The target is the transcriptional regulator FixK from Chryseobacterium.

Target sequence: MIIEEALVSFGAEIKEYKAGEIIFREGEFSTFYYQIKEGQIKLNNYTEDGKEFIQNIFSNGHSFGESLLFVDRPYPMNATAIKDSYILRLPKSNFFKSDQGKPGSLPECLSVYGRKNVL

Starting antibody Fv, numbered sequentially along each chain: VH: QVQLVQSGAEVKKPGASVKVSCKASGYTLIDYYINWVRQAPGQGLEWMGNIDAYDGKTNYNEKFKNRVTMTRDTSTSTVYMELSSLRSEDTAVYYCARMEGGYLDYWGQGTLVTVSS VL: DIVMTQSPDSLAVSLGERATINCKSSQSLLNKLLNILYLTWYQQKPGQPPKLLIYWASKRASGVPDRFSGSGSGTDFTLTISSLQAEDVAVYYCQNTVQPPHTFGGGTKVEIK

All structures and binding effects described here are computed predictions, and none is an experimental measurement.

## Trial 1: CDR-H2 and CDR-L1 together

The heavy chain takes Y to S at position 54 and D to S at position 55, and the light chain takes L to I at position 33 and L to M at position 34. The modelled interaction gets much weaker, so the starting design remains the incumbent, the best design so far.

Originally, heavy Y54 hydrogen bonds to target E28 and rests against T31 and F32, while heavy D55 forms a salt bridge with target K15. Light L33 lies against target K37 and Y86, with a backbone hydrogen bond to K37, and light L34 covers target V8 and I14. The variant cannot be placed reliably on the target. The serines give up an aromatic ring and a charge, a plausible cost, but no single edit can be blamed.

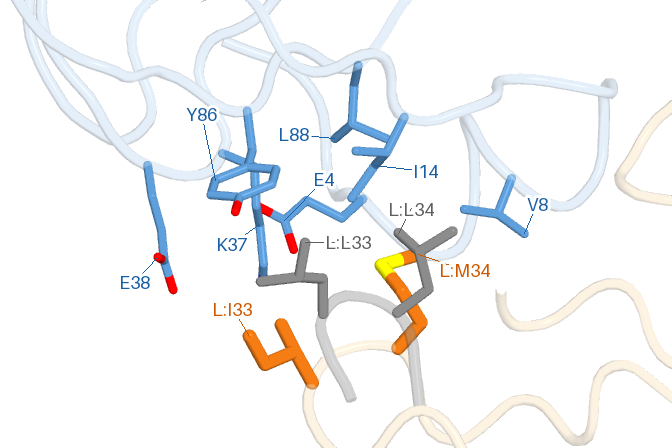
Light L to I at position 33 and L to M at position 34, overlaid on the earlier pose near target V8, I14, K37 and Y86, with old side chains gray, new ones orange and target residues blue. Each close-up shows one of several predicted models, with close polar atoms joined by dashes; the discussion ignores those that don't recur across predictions.

## Trial 2: Heavy G101

G to A at heavy position 101, in CDR-H3, leaves predicted binding about the same. The glycine only grazes target G11, whereas alanine settles against it. That added contact brings no clear benefit, and the edit is not kept.

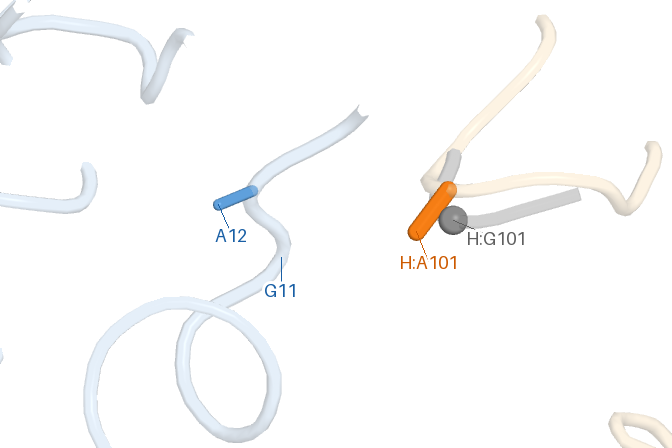
Heavy G to A at position 101, beside target G11 and A12.

## Trial 3: Tyrosine for heavy D55

D to Y at heavy position 55 is predicted to destabilize the complex severely, and the incumbent stands. Aspartate pairs with target K15, while the tyrosine variant has no dependable pose. Losing the negative charge is a likely cause, although the ring's bulk could also matter.

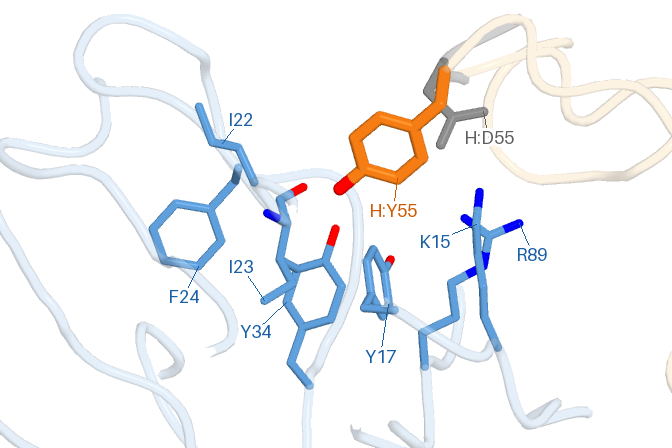
Heavy D to Y at position 55, overlaid on the earlier pose near target K15, I23 and R89.

## Trial 4: Glutamine for heavy D55

D to Q at heavy position 55 is expected to reduce affinity sharply and is discarded. Again the binding pose is uncertain. Glutamine is polar and slimmer than tyrosine, yet it cannot form the salt bridge to target K15 either, which points to charge as the property that matters.

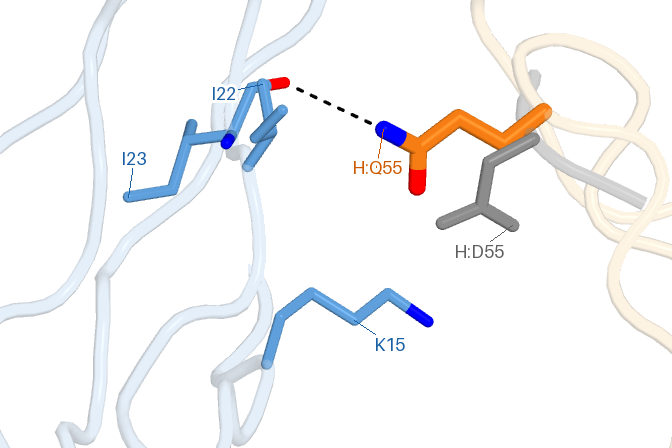
Heavy D to Q at position 55, with target K15, I22 and I23.

## Trial 5: Heavy D31

With D to V at heavy position 31, in CDR-H1, the modelled interaction is essentially unchanged. Valine keeps aspartate's contact with target P91 and also reaches F32, but neighbouring heavy Y32 loses its hydrogen bond to target N94. The hydrophobic gain and polar loss may cancel. The incumbent keeps D31.

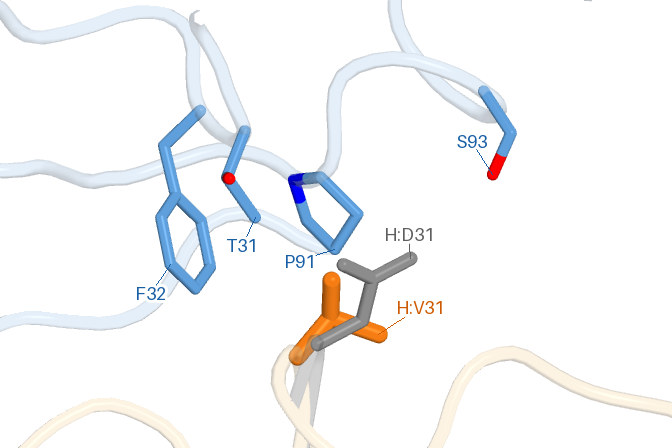
Heavy D to V at position 31, with target T31, F32, P91 and S93.

## Trial 6: Heavy E100

E to T at heavy position 100, in CDR-H3, is predicted to improve binding, and this variant becomes the incumbent.

Glutamate sits against target G11 and hydrogen bonds to N94, whereas threonine merely brushes G11, so the contacts do not explain the gain. One possibility is that removing a negative charge helps a loop that lies near target E13.

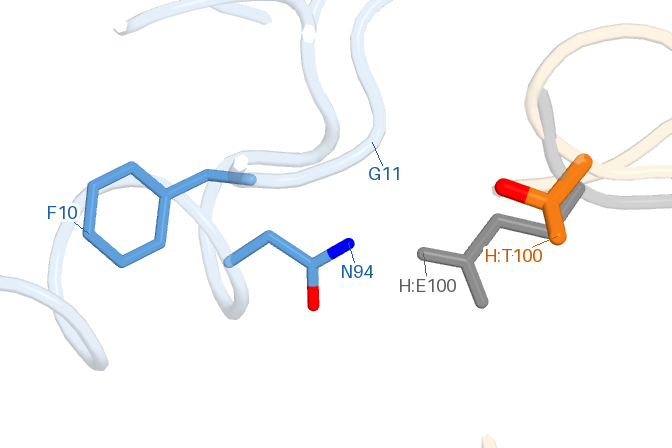
Heavy E to T at position 100, with target F10, G11 and N94.

## Trial 7: Heavy G101 beside T100

G to A at heavy position 101, now next to the new threonine, makes no appreciable difference to expected affinity. Both glycine and alanine only skim target A12 and E13, so the methyl group appears to find little to hold. The incumbent is unchanged.

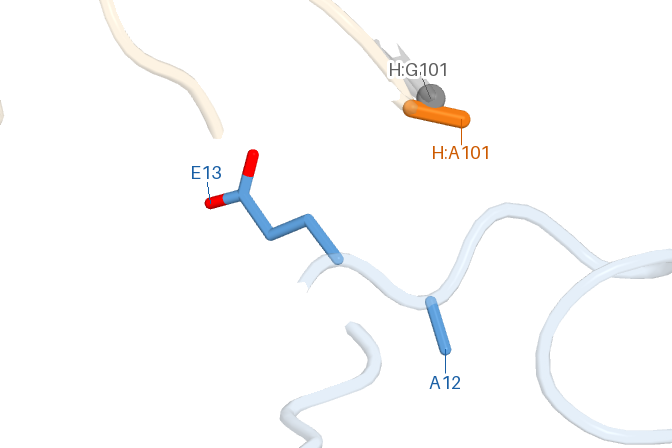
Heavy G to A at position 101, beside target A12 and E13.

## Trial 8: Tryptophan for heavy Y54

Y to W at heavy position 54 is predicted to impair binding greatly and is dropped. Tryptophan still lies against target T31 and F32 and touches E28, but tyrosine's hydrogen bond to E28 is gone. Elsewhere, light L33 loses a contact with target E38. An aromatic ring alone seems insufficient, probably because this site favors tyrosine's shape and a hydroxyl placed to meet the carboxylate.

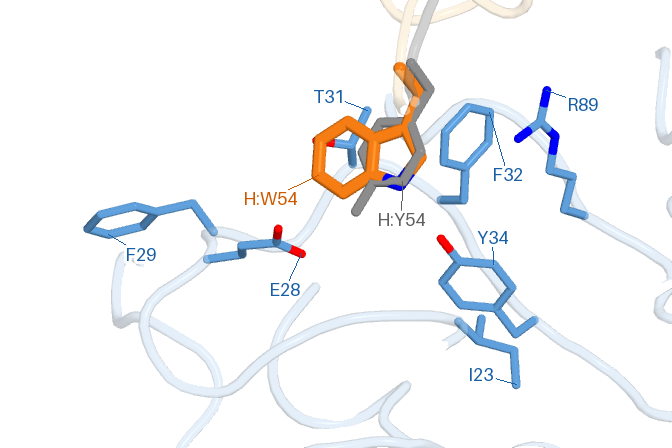
Heavy Y to W at position 54, with target residues including E28, T31 and F32.

## Trial 9: Heavy D55 with T100 present

D to Y at heavy position 55, this time on the incumbent carrying heavy T100, makes the modelled interaction far weaker. Tyrosine cannot replace the salt bridge to target K15, and no reliable pose emerges. The CDR-H3 edit apparently does nothing to relax the need for aspartate, which stays.

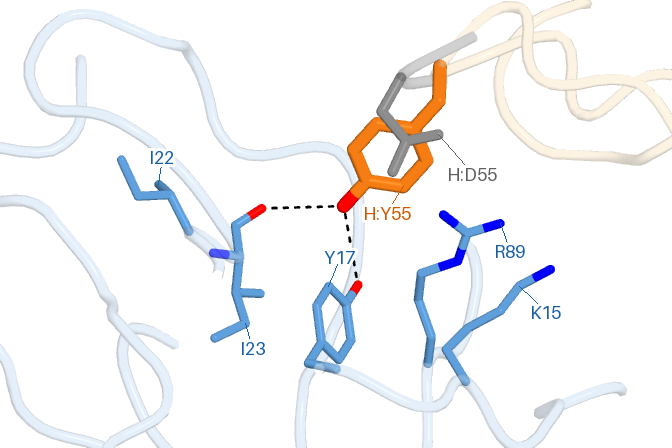
Heavy D to Y at position 55, with target K15, Y17, I22, I23 and R89.

## Trial 10: Heavy A53

A to P at heavy position 53 is predicted to leave the stability of the complex about where it was. Neither residue makes lasting contact with the target. CDR-H2 seems to tolerate proline's restricted backbone here without profiting from it, and alanine is retained.

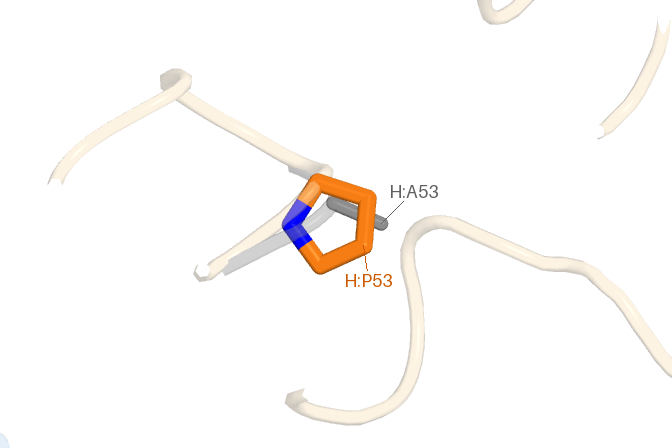
Heavy A to P at position 53, with no target residue near enough to be drawn.

## Trial 11: Proline for heavy Y54

Y to P at heavy position 54 is expected to reduce affinity by a large margin, so the incumbent holds. Proline touches target F32 but gives up both the contact with T31 and the hydrogen bond to E28. It may also strain the loop. Since tryptophan and proline both lose that bond and both fare badly, the inference that it matters gains support.

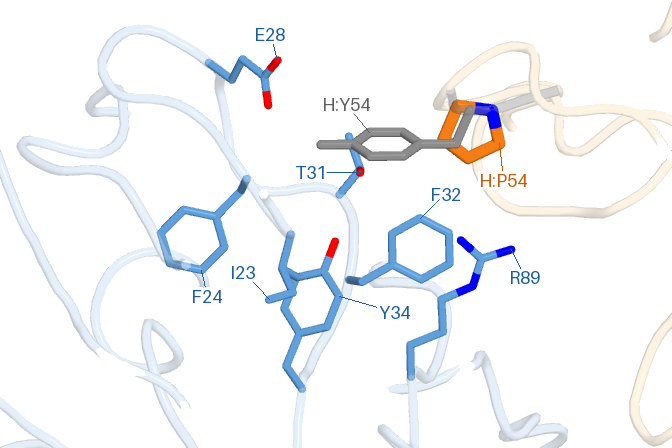
Heavy Y to P at position 54, with target residues including E28, T31 and F32.

## Trial 12: CDR-H1, CDR-H3 and CDR-L1 together

This trial combines T to S at position 28, G to A at position 101 and L to F at position 104 in the heavy chain with N to H at position 31 in the light chain. Together they are predicted to stabilize the complex, and all four pass into the new incumbent.

Light N31 has no steady contact, while histidine lays its ring against the hydrophobic target I14. Heavy position 101 goes from skimming target A12 and E13 to resting on G11. Heavy positions 28 and 104 have no consistent target contact before or after, though they could influence loop shape. The alanine is neutral alone, which suggests that the other edits or the combination matter, but the credit cannot be assigned.

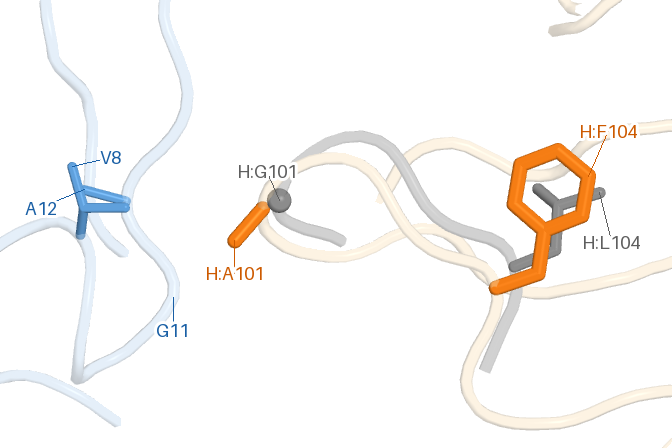
Heavy G to A at position 101 and L to F at position 104, with target V8, G11 and A12.

## Trial 13: Heavy D52

After D to W at heavy position 52, the modelled interaction gets much weaker, and the edit is rejected. This CDR-H2 aspartate forms salt bridges with target K15 and R89. The variant's placement is too uncertain to read contacts from, but a large neutral ring is presumably a poor substitute for a compact acid between basic side chains.

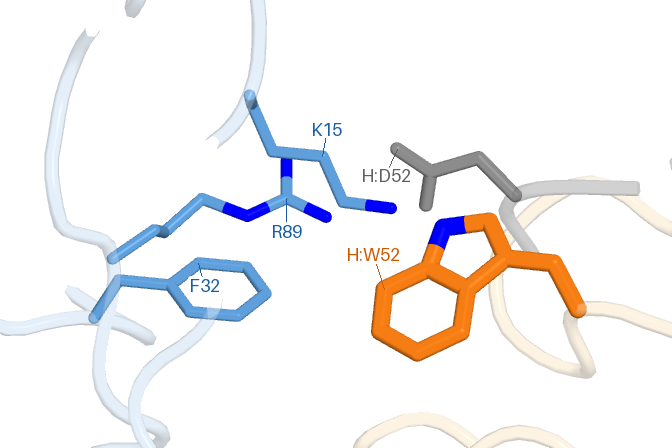
Heavy D to W at position 52, with target K15, F32 and R89.

## Trial 14: Heavy K57

K to W at heavy position 57 is predicted to impair binding, so lysine stays. Its salt bridge with target E21 gives way to glancing contacts between tryptophan and target K15 and E21, and light H31 also loses its hold on target I14. The larger surface apparently does not make up for the lost charge pair.

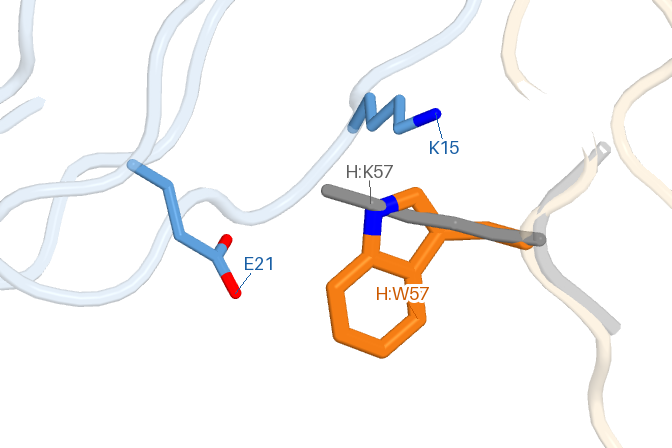
Heavy K to W at position 57, with target K15 and E21.

## Trial 15: Heavy M99

M to R at heavy position 99 is expected to enhance affinity, and the variant takes over as incumbent.

Methionine has no persistent contact with the target. Arginine lies along target E13 and forms a salt bridge with it, and heavy A101 and G102 gain backbone hydrogen bonds to the same residue. The long, positive side chain probably supplies a partner for this acid while helping the rest of CDR-H3 settle around it.

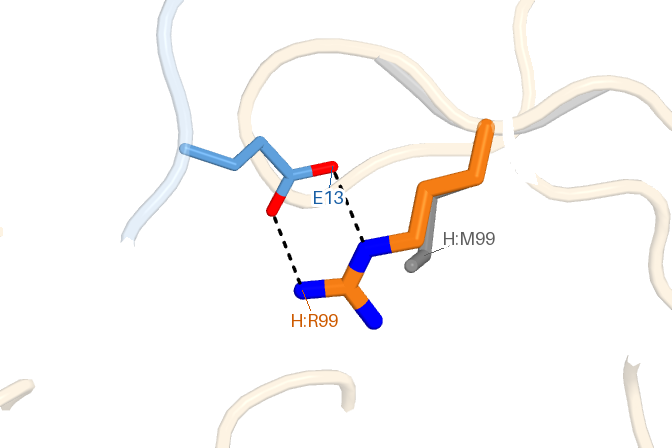
Heavy M to R at position 99, with target E13.

## Trial 16: Light L33

L to Y at light position 33 leaves predicted binding roughly level and is not adopted. Tyrosine preserves leucine's contacts with target I14, K37, E38 and Y86, including the backbone hydrogen bond to K37, and adds a hydrogen bond to E38. The new bond may do little more than replace bonds to water.

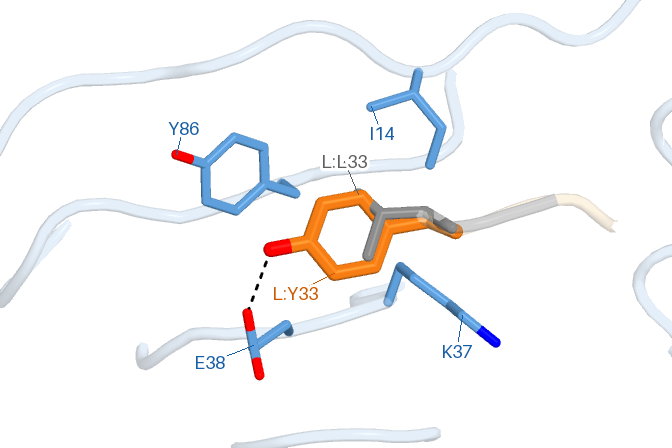
Light L to Y at position 33, with target I14, K37, E38 and Y86.

## The resulting design and what the target favors

The best design overall comes from trial 15. It carries heavy T to S at position 28, M to R at position 99, E to T at position 100, G to A at position 101 and L to F at position 104, plus light N to H at position 31. Its modelled interaction is much stronger than the starting design's, and its interface is predicted with confidence.

Final sequence: VH: QVQLVQSGAEVKKPGASVKVSCKASGYSLIDYYINWVRQAPGQGLEWMGNIDAYDGKTNYNEKFKNRVTMTRDTSTSTVYMELSSLRSEDTAVYYCARRTAGYFDYWGQGTLVTVSS VL: DIVMTQSPDSLAVSLGERATINCKSSQSLLHKLLNILYLTWYQQKPGQPPKLLIYWASKRASGVPDRFSGSGSGTDFTLTISSLQAEDVAVYYCQNTVQPPHTFGGGTKVEIK

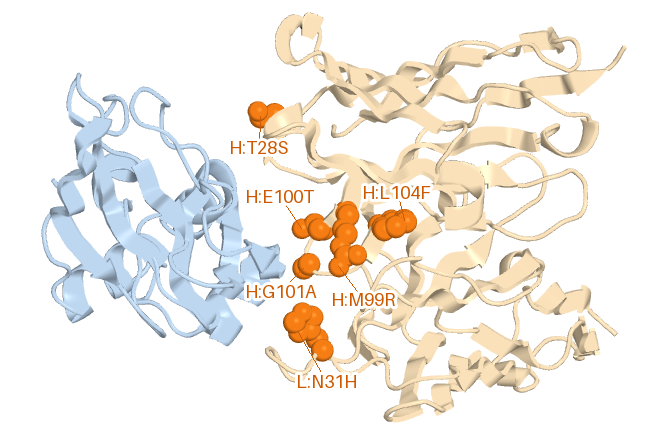
The whole final complex, with the target pale blue, the binder pale orange and side chains that differ from the start as orange spheres.

The predictions favor a CDR-H2 that matches the target's charges: aspartate at heavy 52 for target K15 and R89, aspartate at heavy 55 for K15, and lysine at heavy 57 for E21. At heavy 54 they favor tyrosine, which hydrogen bonds to target E28 while covering T31 and F32.

In CDR-H3, they favor arginine at heavy 99 facing target E13, backed by backbone hydrogen bonds from heavy A101 and G102, and neutral threonine over glutamate at heavy 100. In CDR-H1, heavy I30 meets target T31, while heavy D31 and Y32 rest on target P91 and hydrogen bond to S93 and N94, respectively.

The light chain mainly supplies nonpolar or ring-shaped side chains. Light L34, I36 and W56 gather around target V8, and light H31, L33 and L34 around target I14. Leucine and tyrosine serve about equally at light 33.

The predictions argue against removing the CDR-H2 charges, replacing heavy Y54 even with tryptophan, or trading a salt bridge for aromatic bulk. They also caution against treating every added contact as a gain, since several such additions leave predicted binding about the same.